The target was an ABM domain-containing protein.

Target sequence: MKIITEIVEFNVEENLSKEEFIEIVNDLELKFHSIQSGFIDTELLYDEKSQKWIMIQHWESIEDLKSASSKMFKDSSTEKFRKALKNQTVKMNIIPQIKSWKL

Starting minibinder sequence: QSILEQVLALSVDELERVLRYMLEDPDQVEELLAAFVKIKAKYAAGKPGELTEDEQDAQFAAMWYYNGVLAKDKGLRDQGEPGPRSNQ

In silico complex, binder last:
Amino acid sequence: MKIITEIVEFNVEENLSKEEFIEIVNDLELKFHSIQSGFIDTELLYDEKSQKWIMIQHWESIEDLKSASSKMFKDSSTEKFRKALKNQTVKMNIIPQIKSWKL
Amino acid sequence: QSILEQVLALSVDELERVLRYMLEDPDQVEELLAAFVKIKAKYAAGKPGELTEDEQDAQFAAMWYYNGVLAKDKGLRDQGEPGPRSNQ
């Protein structure tokens, strides 16, 4: 079984501090992602050089990722997150994991 | 060339294929397509500032799901093209 890595890169609206956005993501993770079938985890990164945020998420299958994604624009728990993003800056990669090491 | 520009350049049929690939709910697909026809008309009229809140949400959804298709298609390209029997 192959884990799916979802990588989403974006800018956040200028009126939000990093701390405010981290709280919005915390709410998203606790209220939306935590209850999605096949969700494994999220890493939230900020690249100071490019001033871009990166979310790295792992899913048990592509079907689980697609099922959760299909709810993204219907579920009220995602609204603050969706409103925080600069829509035109969103870029995605969806890649099957080949191997991982936990040492 | 921005994701928005690429999405706006899609035909209705092309956008429908994108949405049906990523979405499980056909009613959601129909709602997004109907909204996007209005969005394209407003851009063509030079009036993107007149998008309603619902149209702005639909525009973001279309861009989000188009991003998803591009992400998957890039993965296929990096692993090589489909075999000779493929029409794609």

Nothing was measured in the laboratory; all structures and effects on binding were computed predictions.

Trial 1 changed the starting binder from F to Y at position 60 and A to M at position 71. F60 had nestled among target F73, R82, L85, N87 and V90, and A71 against target M92, N93 and I94. The predicted binding call for the pair was a large loss. The variant could not be placed reliably, and the starting sequence remained the working design.

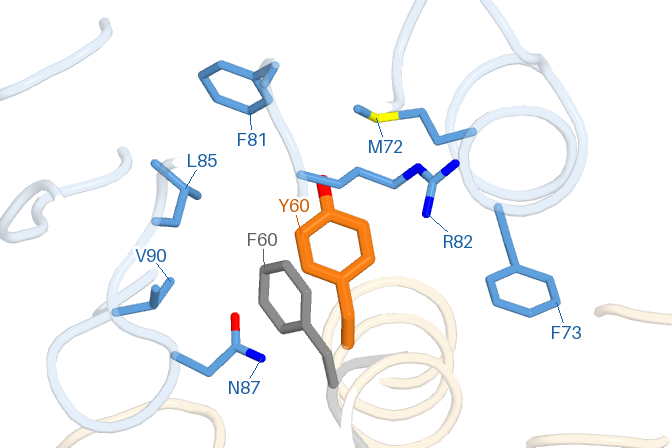
F to Y at position 60, with the old side chain gray, the new one orange and target residues, including F73, L85 and V90, blue. Each close-up shows one of several predicted models, with close polar atoms joined by dashes; the description keeps to bonds found in a majority of the models.

Trial 2 combined I to R at position 3, which had no lasting target contact, with L to F at position 23, a loop residue resting on target S70. On this prediction, the mutations would make binding much weaker. No dependable complex emerged to show which was responsible.

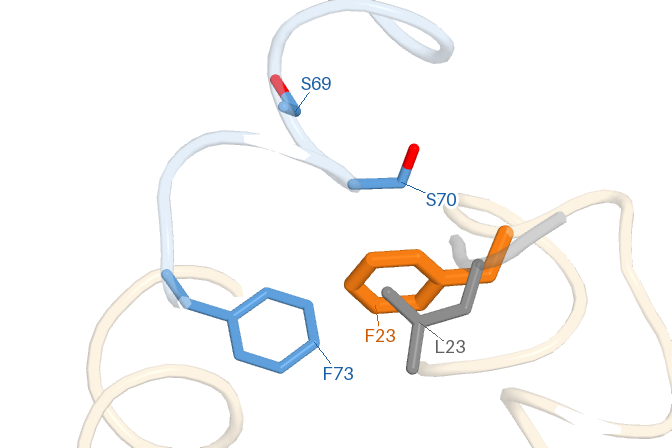
L to F at position 23, beside target S69, S70 and F73.

Trial 3 tested F to Y at position 60 alone, within the pocket lined by target F73, L85 and V90. The modelled outcome for engagement of the target was a large loss. The binding geometry was uncertain, but tyrosine adds only a hydroxyl, suggesting that this largely nonpolar pocket accommodated the polar group poorly.

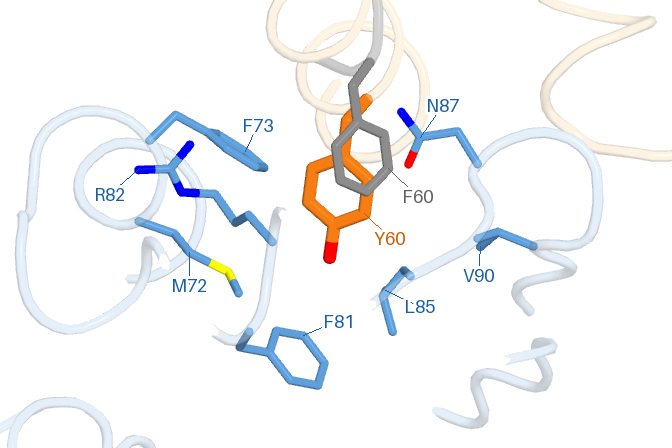
F to Y at position 60, among target M72, F73, F81 and L85.

Trial 4 paired D to E at position 25 with A to T at position 61. D25 had formed a salt bridge with target K74, and A61 had lain against target F73. The variant's predicted affinity sank far below that of the working design. Its contacts were unresolved; since glutamate kept the charge, crowding by the branched threonine was one plausible cause.

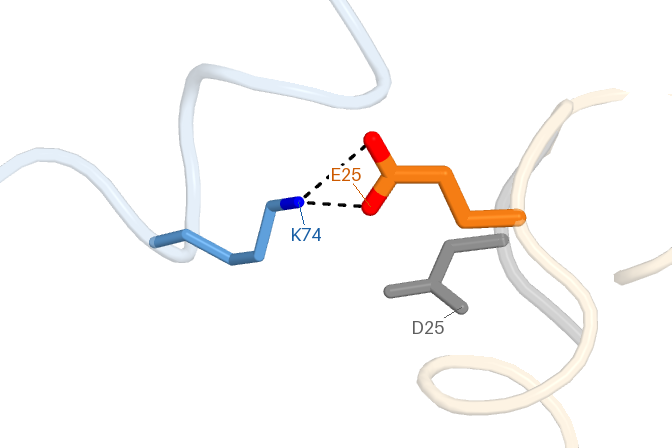
D to E at position 25, with target K74.

Trial 5 introduced D to F at position 25 and F to N at position 60, replacing the partner of target K74 and the ring beside target F73 and L85. The computed consequence was greatly weakened binding. No convincing arrangement was found, and losing either the charge pair or the aromatic packing could have accounted for that.

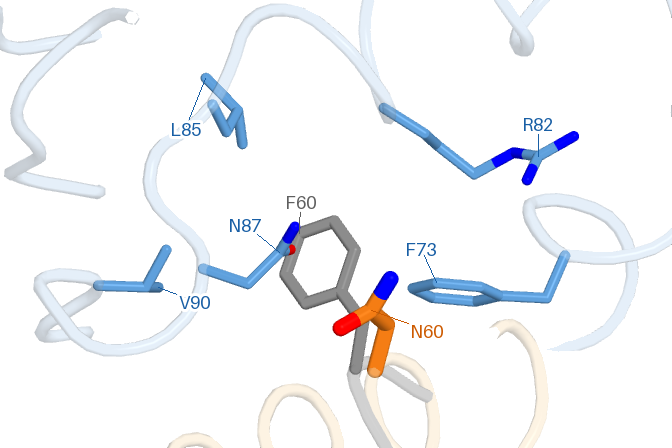
F to N at position 60, among target F73, R82, L85, N87 and V90.

Trial 6 changed M to T at position 22 and E to H at position 24. M22 had grazed target K66, S69 and S70, while E24 had leaned on target S67. The predicted binding outlook was strongly negative. Without a trustworthy structure, the cause remained open.

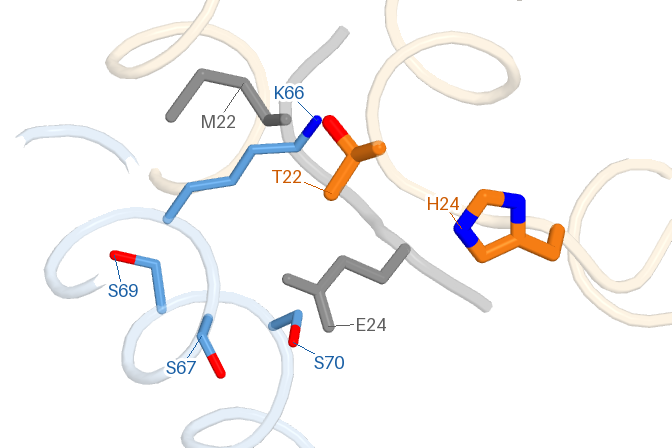
M to T at position 22 and E to H at position 24, near target K66, S67, S69 and S70.

Trial 7 joined L to Y at position 4, which had touched target Q88, with F to M at position 60, in the pocket by target F73. The modelled binding call was a large loss. Y4 reached target N87 and Q88, but M60 kept only target F73 and N87. The binder shifted, gaining a hydrogen bond from its own K74 to target N93 while losing, among other contacts, the D25 salt bridge. Flexible methionine may have filled the pocket less well than a flat ring.

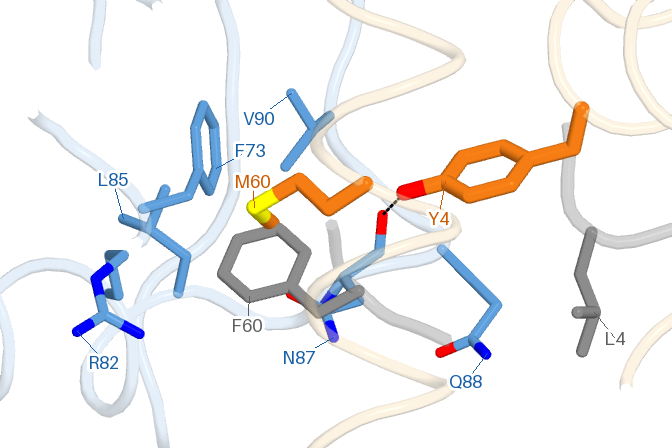
F to M at position 60 and L to Y at position 4, with target F73, L85, N87 and Q88.

Trial 8 made the mutations E to S at position 24 and A to M at position 61, whose original residues had met target S67 and F73, respectively. On this prediction, the pair would make binding far weaker. No reliable placement resulted. As in trial 4, a larger residue at position 61 may have lacked room against target F73.

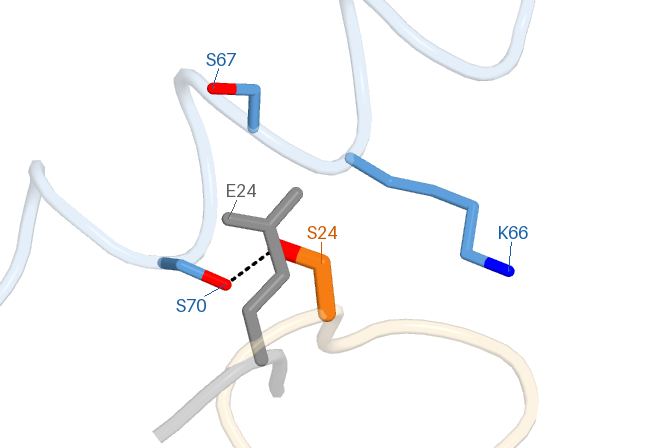
E to S at position 24, near target K66, S67 and S70.

Trial 9 combined D to G at position 57, which had brushed target F73 and K83, with F to N at position 60 in the neighbouring pocket. The expected outcome for target engagement was a severe loss. The complex was poorly defined. Asparagine probably could not replace the ring, and glycine may also have loosened the helix.

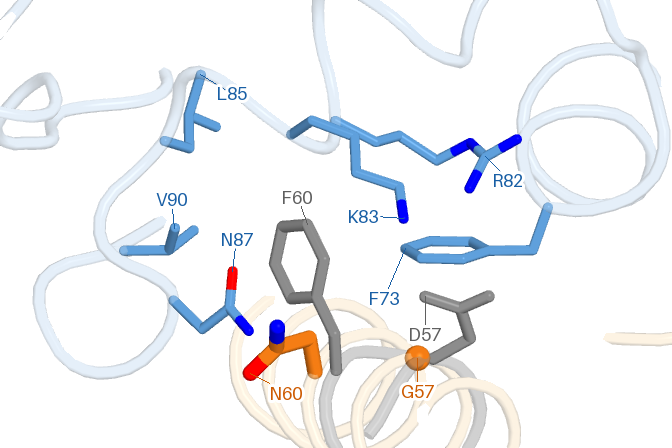
F to N at position 60 and D to G at position 57, overlaid on the earlier design's pose near target F73, R82, K83 and L85.

Trial 10 changed D to E at position 57 and G to M at position 75. D57 had only skimmed target F73 and K83, and G75 had made no consistent contact. The variant's predicted affinity rose far above that of the working design. E57 formed a salt bridge with target R82, and M75 covered target I62, I94 and P96. The acid's longer reach and the added hydrophobic burial could both have helped, and both mutations entered the working design.

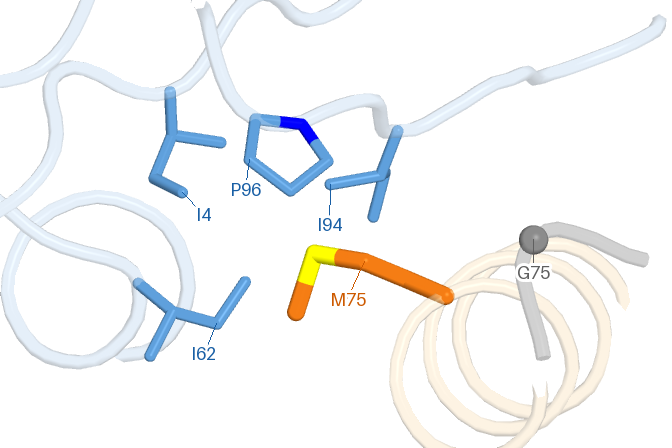
G to M at position 75, with target I4, I62, I94 and P96.

Trial 11 tested V to F at position 69, a helical site with no sustained target contact. The predicted consequence was strengthened binding, and the mutation was kept. F69 also stayed clear of the target, so direct contact did not explain the gain. Elsewhere, binder E24 met target S67, binder M63 met target N87, and binder Y65 hydrogen-bonded to the backbone of target F73. The ring may have adjusted the binder's internal packing.

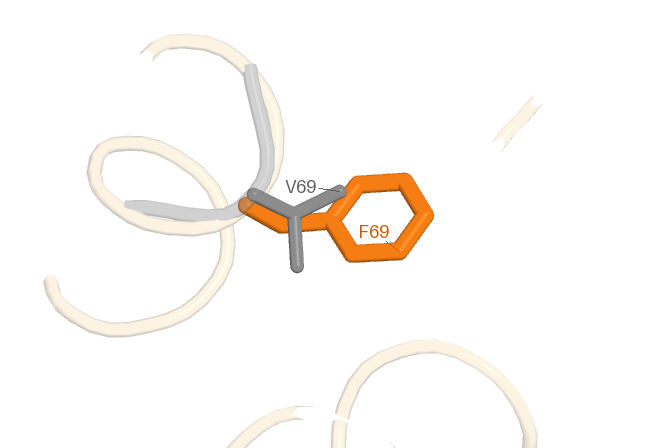
V to F at position 69, with no target residue near enough to draw.

Trial 12 paired G to I at position 68 with A to Y at position 71. G68 had lightly touched target M92 and I94, and A71 had sat on the target strand from M92 to I94. The computed binding outlook was negative. I68 contacted target I94, while Y71 left target M92 and N93 for I62 and P96, retaining I94. Binder E24 and D25 lost their bonds to target S67 and K74, suggesting that the added bulk changed how the binder was seated.

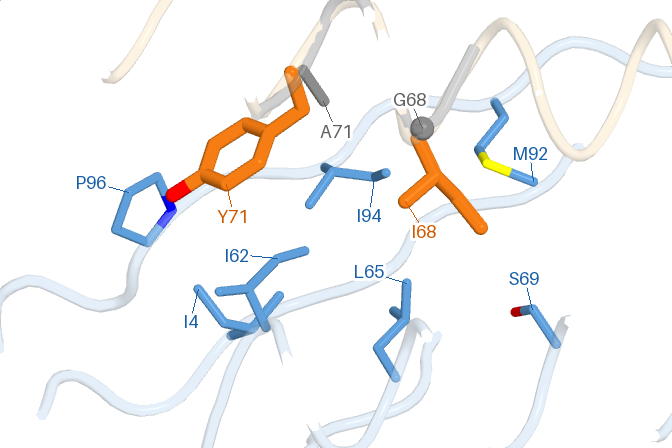
A to Y at position 71 and G to I at position 68, with the old binder overlaid on the new pose near target I62, M92, I94 and P96.

Trial 13 introduced E to V at position 24 and Q to F at position 28. E24 had hydrogen-bonded to target S67 and touched S70, and Q28 had rested on target K74. The predicted binding call was a loss. V24 merely grazed target S70, while F28 added contact with target F73. Binder L23, M63 and Y65 lost packing against target S70, N87 and S69, respectively, which may have outweighed the ring's contribution.

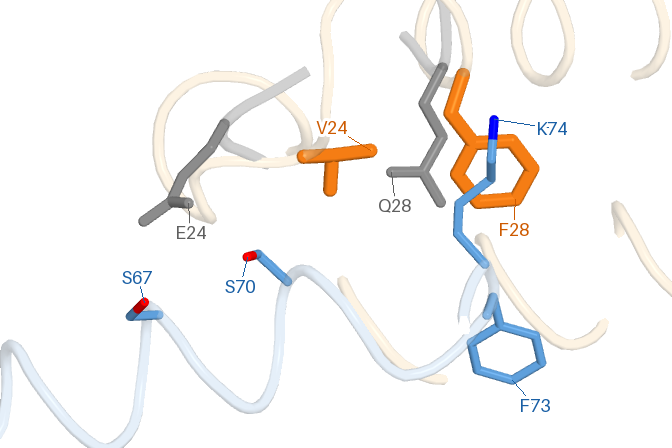
Q to F at position 28 and E to V at position 24, with target S67, S70, F73 and K74.

Trial 14 changed A to L at position 61 and W to Q at position 64. Both original residues had contacted target F73, with W64 also spanning target M72, V90 and M92. On this prediction, the mutations would weaken binding greatly. The variant found no clear position on the target. Crowding at position 61 and removal of the broad indole surface were both plausible causes.

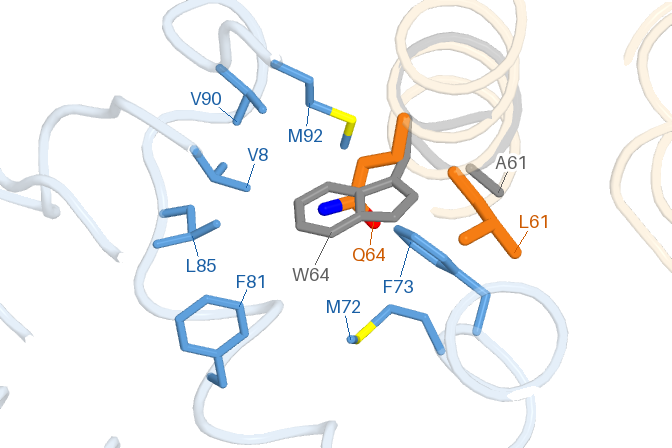
W to Q at position 64 and A to L at position 61, overlaid on the earlier design's pose near target M72, F73, V90 and M92.

Trial 15 brought together L to F at position 23, next to target S70, and A to M at position 71, over target M92, N93 and I94. The modelled outcome for engagement was a large loss. No contacts could be assigned with confidence. Both sites may have been short of space, although neither mutation was tested alone.

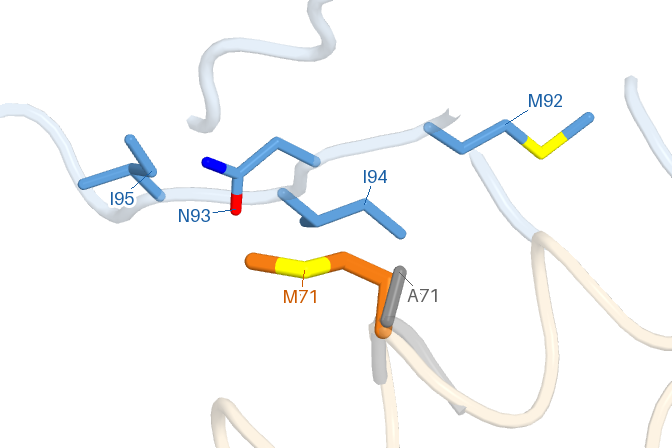
A to M at position 71, overlaid on the earlier design's pose beside target M92, N93, I94 and I95.

Trial 16 combined Y to S at position 21 with Q to E at position 79. The backbone of Y21 had hydrogen-bonded to target K66, and Q79 had lain against target P96. The variant's predicted affinity stayed about level with that of the working design, which was left unchanged. S21 kept the backbone bond, which needed no particular side chain. E79 retained target P96 and added a salt bridge with target K2, perhaps too exposed to water to contribute much.

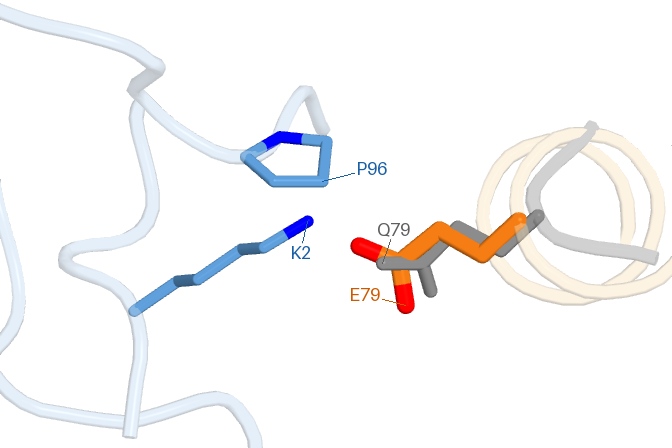
Q to E at position 79, with target K2 and P96.

Trial 17 changed E to S at position 24 and K to I at position 72. E24 had engaged target S67 and S70, while K72 had touched target I62 with its positive charge close to target K66. The computed consequence was strengthened binding, and both mutations were carried forward. S24 kept only a faint contact with target S70, whereas I72 settled against target I62, K66 and I94. Exchanging charge repulsion for nonpolar packing was the likelier explanation, though the mutations were not separated.

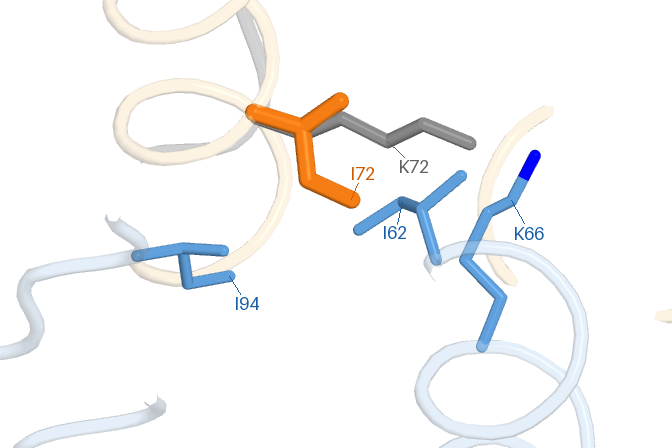
K to I at position 72, with target I62, K66 and I94.

The best design overall carried S24, E57, F69, I72 and M75. It ranked far above the start in predicted binding, with a confidently modelled interface.

Final sequence: QSILEQVLALSVDELERVLRYMLSDPDQVEELLAAFVKIKAKYAAGKPGELTEDEQEAQFAAMWYYNGFLAIDKMLRDQGEPGPRSNQ

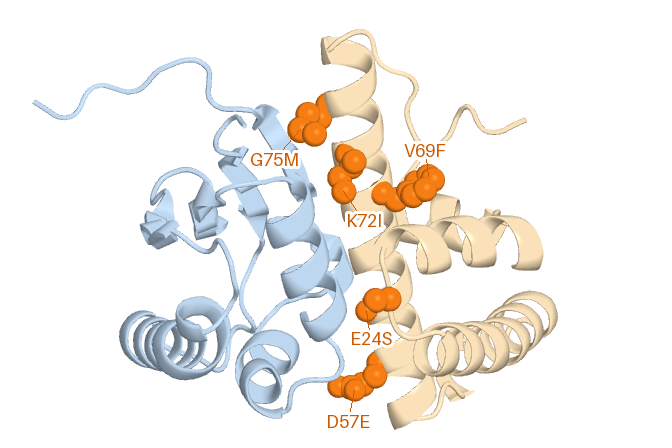
The whole final complex, with the target pale blue, the binder pale orange and side chains that differ from the start as orange spheres.

Against this target, the predictions favored an interface carried by the binder's fourth helix, with aromatic F60, W64 and Y65 gathered around target F73, and N67 hydrogen-bonded to the backbone of target V90. Further along, they favored nonpolar I72 and M75 on the target patch around I62 and I94. Acidic residues suited the basic rim, with binder E53 and E57 facing the target's R82 and K83 region and binder D25 paired with target K74. Phenylalanine at binder position 69 helped indirectly, while position 24 did not require its acid.

The predictions argued against replacing binder F60, even with tyrosine, and probably against placing a positive charge beside target K66. They also favored keeping W64 and leaving small alanines at binder positions 61 and 71: every variant that altered these fared worse, although each carried a second mutation.